Researcher: The target is DUF3310 domain-containing protein, and the binder is a small helical protein.
Target sequence: MGSIDLVNEPPHYNKGDIETIDYIVDVLGEYEAISYCHGNVLKYTGSRLWEKGKPIEDAKKAIWYLNKMIELMEKTKGVNW
Starting binder sequence: MSKLEEFIEVLEENFGSEFRDFKDLVKIYPYDEYFDFIIDLIKKLIKKEIEKGISVDEAVKKALKVLKSFLNN

Folding the sequences together gives this model.
Amino acid sequence: MGSIDLVNEPPHYNKGDIETIDYIVDVLGEYEAISYCHGNVLKYTGSRLWEKGKPIEDAKKAIWYLNKMIELMEKTKGVNW
Amino acid sequence: MSKLEEFIEVLEENFGSEFRDFKDLVKIYPYDEYFDFIIDLIKKLIKKEIEKGISVDEAVKKALKVLKSFLNN
Repeated sequence: MGSIDLVNEPPHYNKGDIETIDYIVDVLGEYEAISYCHGNVLKYTGSRLWEKGKPIEDAKKAIWYLNKMIELMEKTKGVNW
Repeated sequence: MSKLEEFIEVLEENFGSEFRDFKDLVKIYPYDEYFDFIIDLIKKLIKKEIEKGISVDEAVKKALKVLKSFLNN
């Protein structure tokens, strides 16, 4: 019953991506984690989006990484974004 | 050969057979220049972990999980 908040809860299949981002933040900090998210956005929206066969799924992943990137930027104090 | 393929070959030459699986992964990706950032990220991860006293083998293993996550869909 407590799992019906689908708007604000990340999809379960993103758990590994969250763990990877958290690891990068822990070792290197928010700037490098932001860069990782940005690279994933480029990966999922690049010129090969239509060539890899899952464009809607890839677009959704890109949105997820964009949202995560913004979240990390908002946490990074003292930076003029 | 892409910069990513060259990077993986250097890792294999210096750290041995643990990188053979990654060579196969890299070959199946249509490489592009927007993947160059991952090389720098992996280097930074390895360097920082070693500076913290983590063994080279463990630091490389951790960094490669990040690379594998990036290369998988």

Modeller: Every structure and outcome here is computed, not measured, so an experiment might show different binding effects.

Researcher: The first step is D24E/Y34D/L41I. Asp24, in the binder's helix 2, has no steady contact. Tyr34 and Leu41 are both in helix 3: Tyr34 rests on the target's Leu42 and Lys43, and Leu41 on its Ile24, Glu32 and Tyr36. What happens?

Modeller: Predicted affinity stays about level, so the starting design remains the best design so far. Glu24 still touches nothing steadily, Asp34 loses its contacts, and Ile41 keeps only the target's Tyr36. Binder Tyr31 now packs against the target's Arg48. Isoleucine is as greasy as leucine, which may be why the loss at 41 costs little, but the three swaps can't be separated.

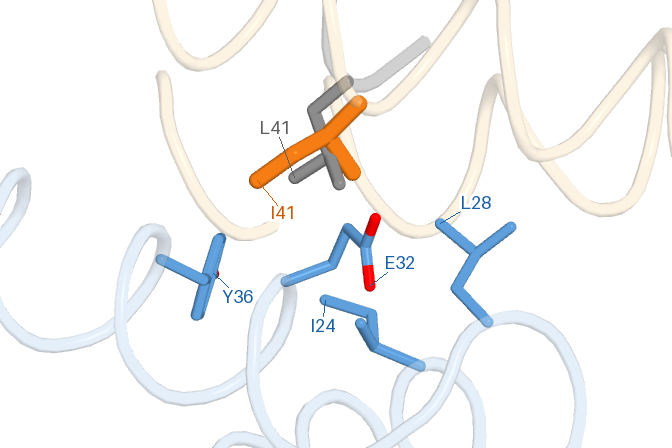
Close-up of L41I, with the old side chain in gray, the new one in orange and the target's Ile24, Leu28, Glu32 and Tyr36 in blue. Dashes in these pictures mark polar contacts in a single prediction; only those that persist from model to model count as bonds in the text.

Researcher: Next is I28Y/S69H. Ile28, in helix 2, has no steady contact. Ser69, in helix 4, only grazes the target's Thr20, Tyr36 and Lys43.

Modeller: This pair is favored by the calculation, and both swaps are carried forward. Tyr28 still finds no steady partner. His69 packs against the target's Gly16 and Asp17 and hydrogen-bonds to Asp17. A likely reason is that histidine offers a larger, polar ring to an acidic residue, where serine is small. Position 28 can't be ruled out as a contributor.

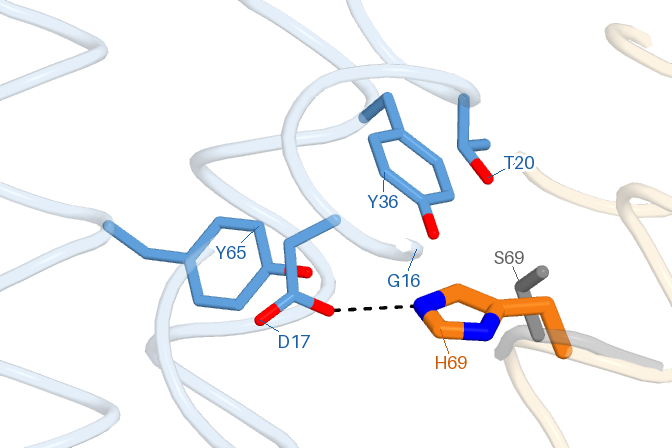
Close-up of S69H beside the target's Gly16, Asp17, Thr20, Tyr36 and Tyr65.

Researcher: On that design, what does Y29M/F70L do? Tyr29 is in a loop, packed on the target's Lys43 and hydrogen-bonded to Arg48. Phe70, in helix 4, packs on Asn40 and Lys43, and its backbone hydrogen-bonds to Lys43.

Modeller: Predicted affinity decreases, and neither swap is kept. Met29 still lies on the target's Lys43 but loses the hydrogen bond to Arg48. Leu70 keeps its backbone bond, yet its side chain now meets Tyr36 instead of Asn40 and Lys43. Binder Ile38 also loses Tyr36, while Tyr28 and His69 pick up contacts with Glu51 and the backbone of Asp17. Both new side chains lack an aromatic ring, which may be part of the cost.

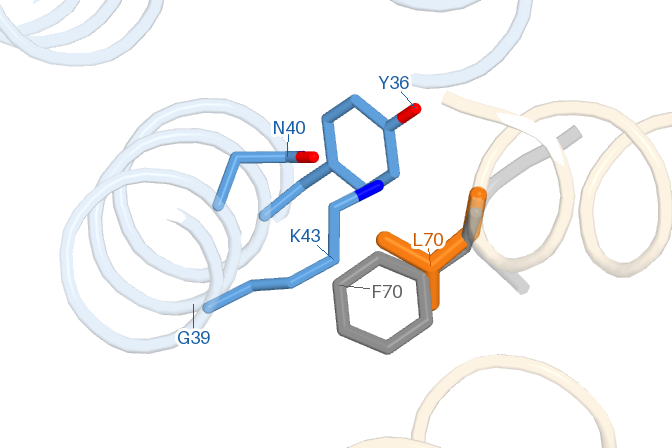
Close-up of F70L beside the target's Tyr36, Gly39, Asn40 and Lys43.

Researcher: Now three swaps along helix 3: F37Q/L41P/E49V. Phe37 packs on the target's Tyr36 and Gly39, and Leu41 on Ile24, Glu32 and Tyr36. Glu49 packs on Tyr23 and Val27 and hydrogen-bonds to Tyr23.

Modeller: The calculation strongly disfavors it, and the best design so far stands. The predicted placement is too uncertain to read any new contacts. Proline tends to break helices, so L41P is a plausible culprit, but the polar Gln37 and the uncharged Val49 arrive with it.

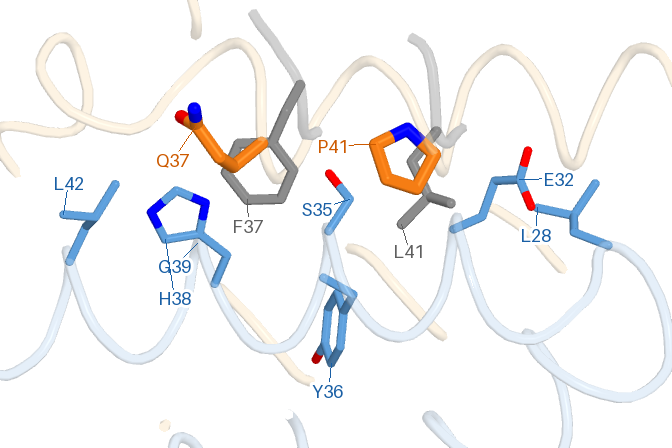
Close-up of F37Q and L41P beside the target's Leu28, Glu32, Ser35, Tyr36, His38, Gly39 and Leu42.

Researcher: Then Y34F/K62M. Tyr34 now packs on the target's Leu42 alone, and Lys62, in helix 4, lies against Tyr23.

Modeller: Predicted affinity decreases, so both are dropped. The contacts don't explain it: Phe34 touches the target's Leu42 and Lys43, Met62 still covers Tyr23, and His69 gains a hydrogen bond to the backbone of Asp17. What is lost is polarity at 34 and a positive charge at 62, and either could matter.

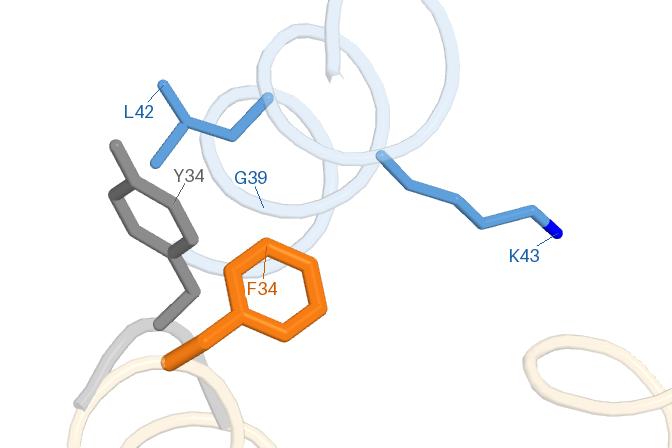
Close-up of Y34F beside the target's Gly39, Leu42 and Lys43.

Researcher: What about Y34W/K48R/F70M? Tyr34 is on the target's Leu42, Lys48 in helix 3 is on Val27 and Leu28, and Phe70 is on Asn40 and Lys43.

Modeller: A large drop in predicted affinity follows, and nothing is carried forward. Trp34 hydrogen-bonds to the backbone of the target's Gly39 and packs on Lys43, and Arg48 keeps both of its predecessor's contacts. Met70 keeps the backbone bond to Lys43 but shifts its side chain to Tyr36. Binder Ile38 loses Tyr36 and Leu41 loses Ile24, while Tyr28 reaches Glu51 and Asn73 gains a backbone bond to Lys43. Losing the ring at 70 may contribute, though the swaps remain tangled.

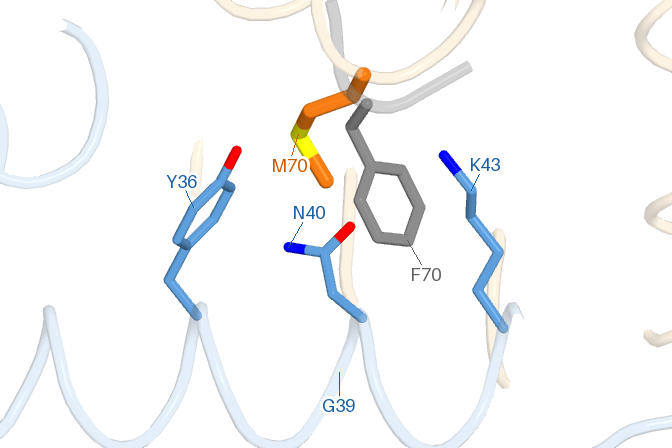
Close-up of F70M beside the target's Tyr36, Gly39, Asn40 and Lys43.

Researcher: F37I/L41I/L45I puts three isoleucines in helix 3. Phe37 sits on the target's Tyr36 and Gly39, Leu41 on Ile24, Glu32 and Tyr36, and Leu45 on Tyr23, Val27 and Leu28.

Modeller: The calculation sees little difference, and the best design so far is unchanged. Ile37 keeps only the target's Gly39, Ile41 touches Ser35 and Tyr36, and Ile45 keeps Tyr23 and Leu28. Binder Tyr34 and Phe70 both gain Gly39. All three positions stay greasy, which probably limits the damage.

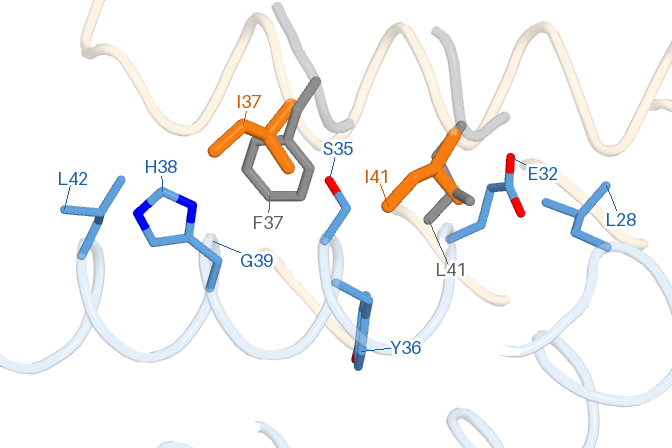
Close-up of L41I and F37I beside the target's Leu28, Glu32, Ser35, Tyr36, His38, Gly39 and Leu42.

Researcher: Could a charge work at 41? The step is L41R/E49D/K62M. Leu41 touches the target's Ile24, Glu32 and Tyr36, Glu49 packs on Tyr23 and Val27 with a hydrogen bond to Tyr23, and Lys62 packs on Tyr23.

Modeller: Predicted affinity falls steeply, and the set is dropped. Arg41 does form a salt bridge with the target's Glu32 and hydrogen bonds to Ser35 and the backbone of Glu32, but it gives up Ile24 and Tyr36. Asp49 keeps its hydrogen bond to Tyr23 and its packing on Val27, but no longer packs on Tyr23. Met62 stays on Tyr23, and Leu45 gains Ile24. A charged side chain in a largely greasy spot may cost more than its new bonds return, though the other two swaps may share the blame.

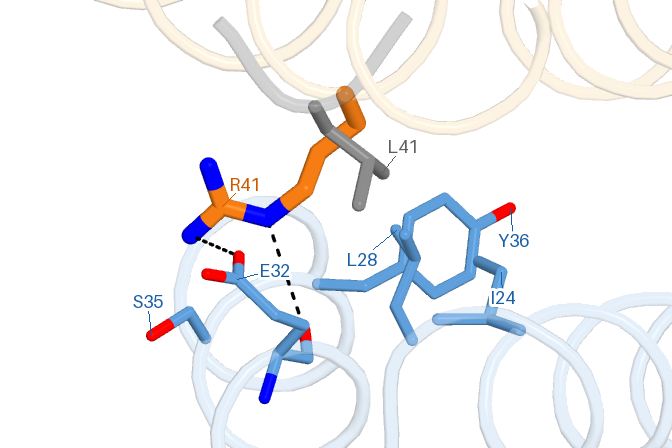
Close-up of L41R beside the target's Ile24, Leu28, Glu32, Ser35 and Tyr36.

Researcher: Next, L45I/K47E, both in helix 3. Leu45 packs on the target's Tyr23, Val27 and Leu28, and Lys47 has no steady contact.

Modeller: Predicted affinity barely moves, so the best design so far stays. Ile45 lets go of the target's Val27 but holds Tyr23 and Leu28, while Glu47 still touches nothing steadily. Binder Ile38 loses Tyr36. The similar greasiness of leucine and isoleucine fits this small effect.

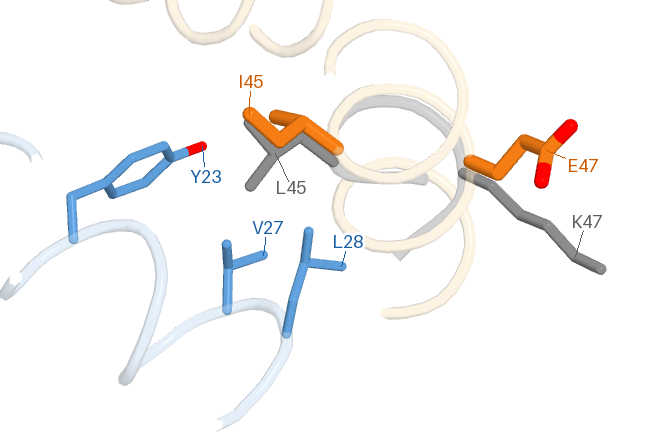
Close-up of L45I and K47E beside the target's Tyr23, Val27 and Leu28.

Researcher: And K62Q/A63L, neighbors in helix 4? Lys62 packs on the target's Tyr23, which Ala63 only brushes.

Modeller: It is heavily disfavored by the calculation, and neither swap is kept. No reliable placement emerges, so there are no new contacts to interpret. Leu63 is much bulkier than alanine and Gln62 has no charge; either might be responsible.

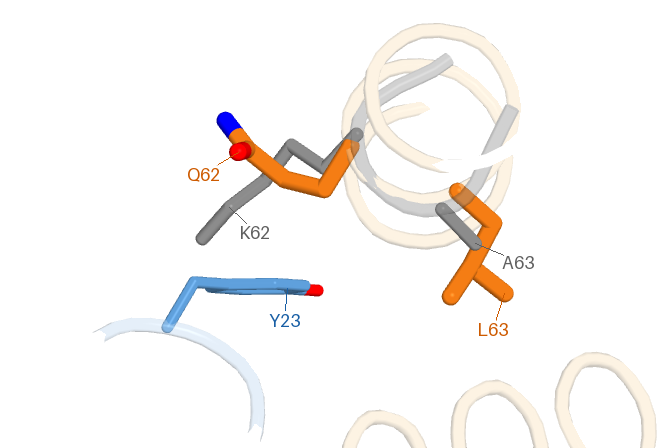
Close-up of K62Q and A63L beside the target's Tyr23.

Researcher: D24E/Y34D return, this time with K62R. Asp24 has no steady contact, Tyr34 packs on the target's Leu42, and Lys62 on Tyr23.

Modeller: Predicted affinity increases, and all three swaps join I28Y/S69H in the best design so far. Asp34 now sits against the target's Lys43, Arg62 stays on Tyr23, and Glu24 remains without a steady contact. Binder Lys52 gains hydrogen bonds to the backbone of the target's Asp26 and Val27, though Ile38 loses Tyr36. Opposite charges at binder Asp34 and target Lys43 are a plausible help, but no step isolates that swap.

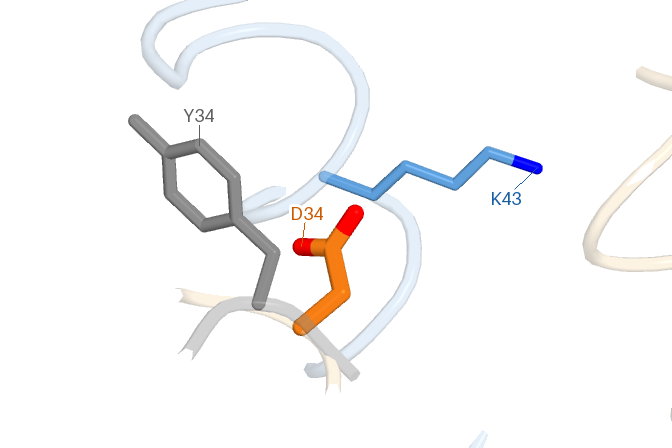
Close-up of Y34D beside the target's Lys43, with the old binder laid onto the new pose.

Researcher: On this new design, consider three loop swaps, E18L/Y31G/N73H. Glu18 has no steady contact, Tyr31 packs on the target's Arg48, and the backbone of Asn73 hydrogen-bonds to Tyr44, Arg48 and Lys52.

Modeller: Predicted affinity decreases, and the set is rejected. Gly31 merely grazes the target's Ser47, Leu18 touches nothing steadily, and the backbone of His73 keeps Tyr44 and Arg48 but loses Lys52. Asp34 loses Lys43 and binder Lys52 loses both its hydrogen bonds, while Tyr29 gains Lys43 and Ile38 regains Tyr36. Glycine has no side chain to lay on Arg48, a likely part of the loss.

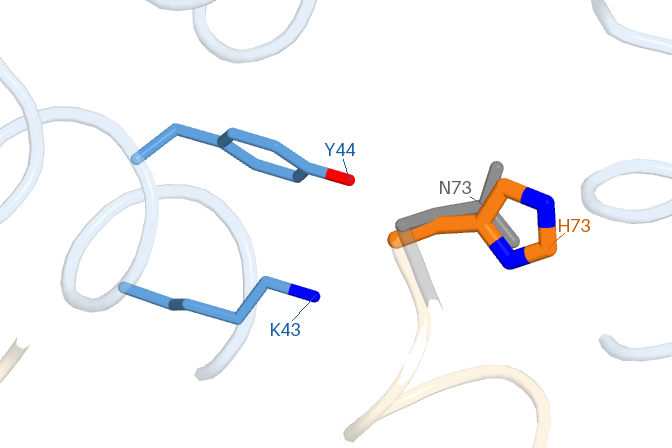
Close-up of N73H beside the target's Lys43 and Tyr44.

Researcher: What does D32R/F37I do? Asp32, in helix 3, has no steady contact, and Phe37 packs on the target's Tyr36 and Gly39.

Modeller: The pair is disfavored by the calculation and goes no further. Arg32 makes no steady contact, and Ile37 trades the target's Tyr36 for His38 while keeping Gly39. Binder Tyr31 leaves Arg48, and Glu33 loses its hydrogen bonds to Ser47, side chain and backbone. In return, Tyr29 meets Lys43, Glu33 meets Leu42 and Asp34 meets Gly39. Since F37I was also in a set that came out level, the switch from negative to positive at 32, near the target's basic Lys43 and Arg48, is the likelier problem.

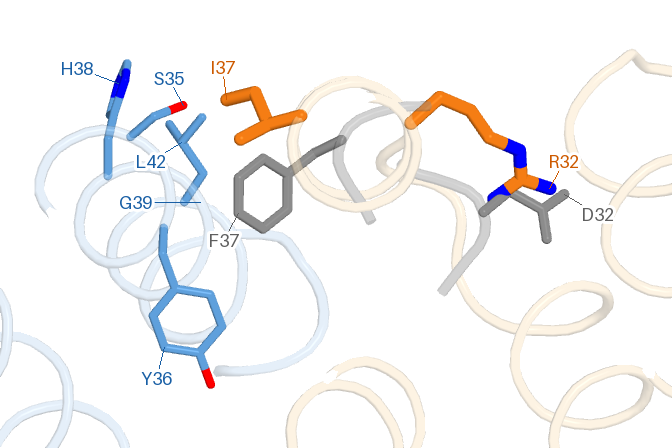
Close-up of F37I and D32R beside the target's Ser35, Tyr36, His38, Gly39 and Leu42.

Researcher: Then L25V/L41I/L45I. Leu25, in helix 2, has no steady contact. Leu41 now packs on the target's Ile24 and Tyr36, and Leu45 on Tyr23, Val27 and Leu28.

Modeller: Predicted affinity decreases, leaving the best design so far in place. Val25 still has no steady contact, Ile41 keeps only the target's Tyr36, and Ile45 loses Val27. Glu33 swaps its bonds to Ser47 for a salt bridge with Arg48, and Asp34 loses Lys43. Binder Tyr31 gains Lys52 and Ile38 gains Tyr36. The contacts don't settle the cause, as both isoleucines have appeared in sets that held level.

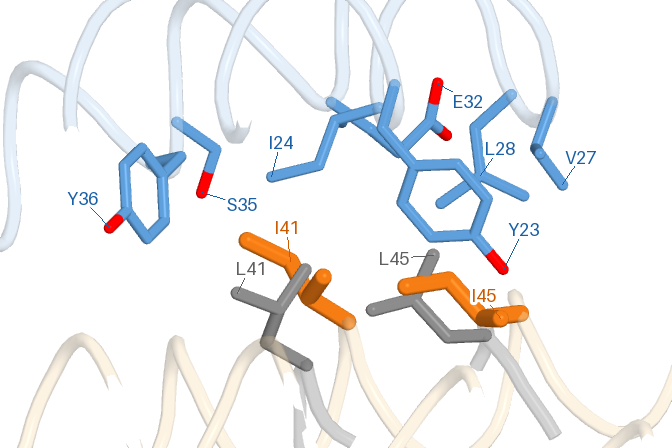
Close-up of L41I and L45I beside the target's Tyr23, Ile24, Val27, Leu28, Glu32, Ser35 and Tyr36.

Researcher: How about Y29W/E49V? Tyr29 now only skims the target's Lys43 and Arg48. Glu49 packs on Tyr23 and Val27 and hydrogen-bonds to Tyr23.

Modeller: It comes out worse in predicted affinity, so neither is adopted. Trp29 packs on the target's Lys43, but Val49 keeps only Val27. Elsewhere, Asp34 loses Lys43 and binder Lys52 loses its bonds to Asp26 and Val27, while Ile38 gains Tyr36. Valine's side chain can't hydrogen-bond to Tyr23, which probably hurts.

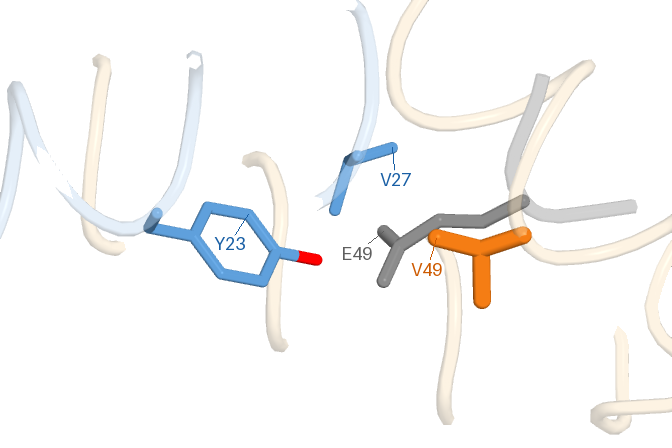
Close-up of E49V beside the target's Tyr23 and Val27.

Researcher: Next is E12K/H69N. Glu12, in helix 1, has no steady contact, while His69 packs on the target's Gly16 and Asp17 and hydrogen-bonds to Asp17.

Modeller: Predicted affinity decreases here too, and His69 stays. Asn69 hydrogen-bonds to the target's Asp17 and Tyr36 but no longer packs on Gly16 or Asp17. Lys12 has no steady contact. Asn73 gains bonds to Asp17 and Lys43, and Ile38 gains Tyr36, but Lys44 loses its salt bridge with Glu32 and binder Lys52 its backbone partners. Asparagine's smaller, ringless side chain may cover this patch less well.

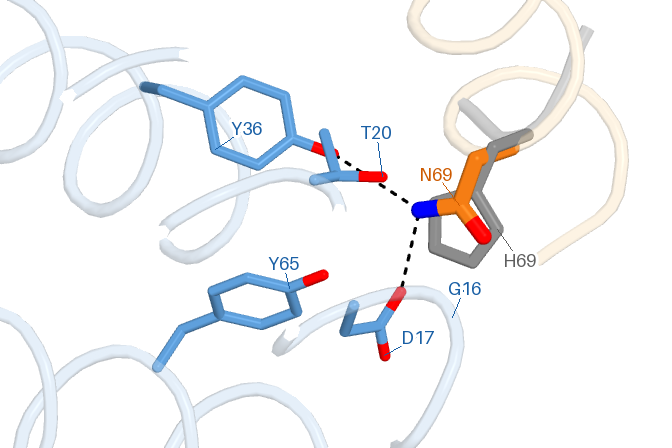
Close-up of H69N beside the target's Gly16, Asp17, Thr20, Tyr36 and Tyr65.

Researcher: And L45I/K52R? Leu45 packs on the target's Tyr23, Val27 and Leu28. Lys52, also in helix 3, hydrogen-bonds to the backbone of Asp26 and Val27.

Modeller: The calculation disfavors this pair, and it is not carried forward. Arg52 exchanges those backbone bonds for a salt bridge with the target's Asp26, and Ile45 loses Val27. Glu33 loses its bond to the backbone of Ser47, and Asp34 loses Lys43. Position 52 keeps its positive charge, so charge alone doesn't seem to be enough there.

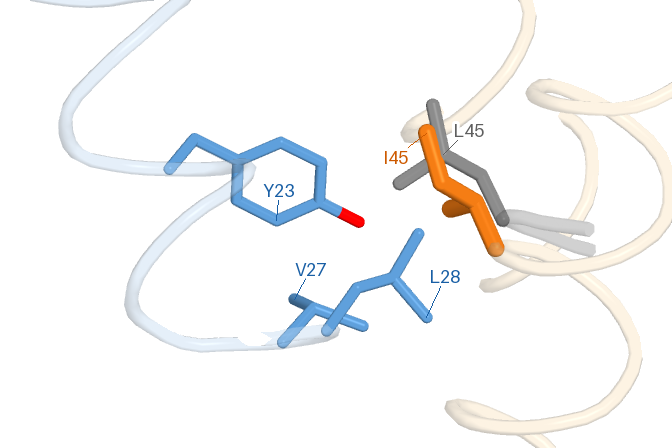
Close-up of L45I beside the target's Tyr23, Val27 and Leu28.

Researcher: What of Y29S/L45F/H69T? Tyr29 skims the target's Lys43 and Arg48, Leu45 packs on Tyr23, Val27 and Leu28, and His69 is on Gly16 and Asp17.

Modeller: Predicted affinity drops sharply, and all three are discarded. Ser29 touches nothing steadily, Phe45 keeps all of leucine's contacts, and Thr69 turns to the target's Thr20, abandoning Asp17. Glu49 loses Tyr23 and Asp34 loses Lys43, despite gains by Ile38 on Tyr36, Leu41 on Leu28 and Val66 on Ile24. Threonine is smaller than histidine and has no ring, a probable share of the loss.

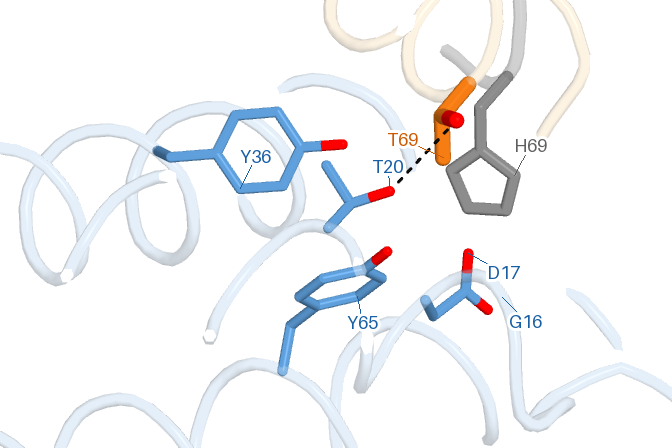
Close-up of H69T beside the target's Gly16, Asp17, Thr20, Tyr36 and Tyr65.

Researcher: Which design finishes best?

Modeller: The one carrying D24E/I28Y/Y34D/K62R/S69H. Its predicted affinity is far above the starting design's, and its modelled interface is confident.
Final binder sequence: MSKLEEFIEVLEENFGSEFRDFKELVKYYPYDEDFDFIIDLIKKLIKKEIEKGISVDEAVKRALKVLKHFLNN

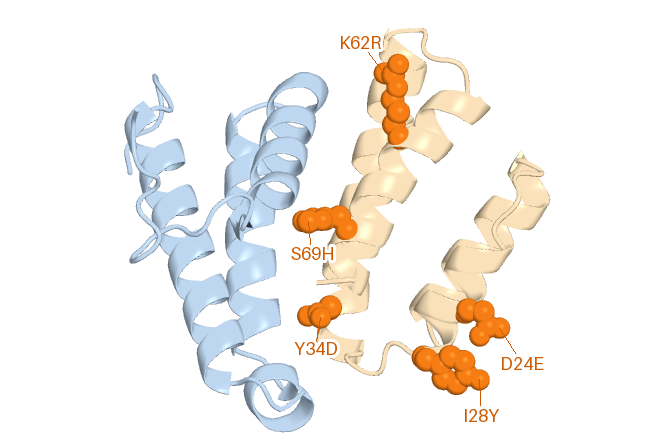
The whole final complex, with the target in pale blue, the binder in pale orange and the side chains that differ from the start as orange spheres.

Researcher: So what does this target want from a binder?

Modeller: The predictions favor a greasy stripe along helix 3, edged with well-placed charges. Leu41 and Leu45 cover the target's Ile24, Tyr36, Tyr23, Val27 and Leu28. Isoleucine at either gives level or worse results depending on its company, while proline or arginine at 41 appears only in sets that fall badly. Phe37 and Phe70 suit the area around Tyr36, Gly39, Asn40 and Lys43. Leucine and methionine at 70 both came in losing sets, while isoleucine at 37 once held level.

Around that stripe, the predictions favor keeping Glu49 on Tyr23, Lys44 on Glu32, and Lys52 on the backbone of Asp26 and Val27. An acid at 34 can face Lys43, and Glu33 can bond to Ser47. On helix 4, a positive residue at 62 lies over Tyr23, and histidine at 69 meets Asp17; asparagine and threonine there both came with losses.

What to avoid is a helix breaker or a charge in the stripe, a positive charge near Lys43 and Arg48, and the loss of Tyr31's side chain. Most of these swaps were tried in company, so each lesson is a lead to test singly, not a settled rule.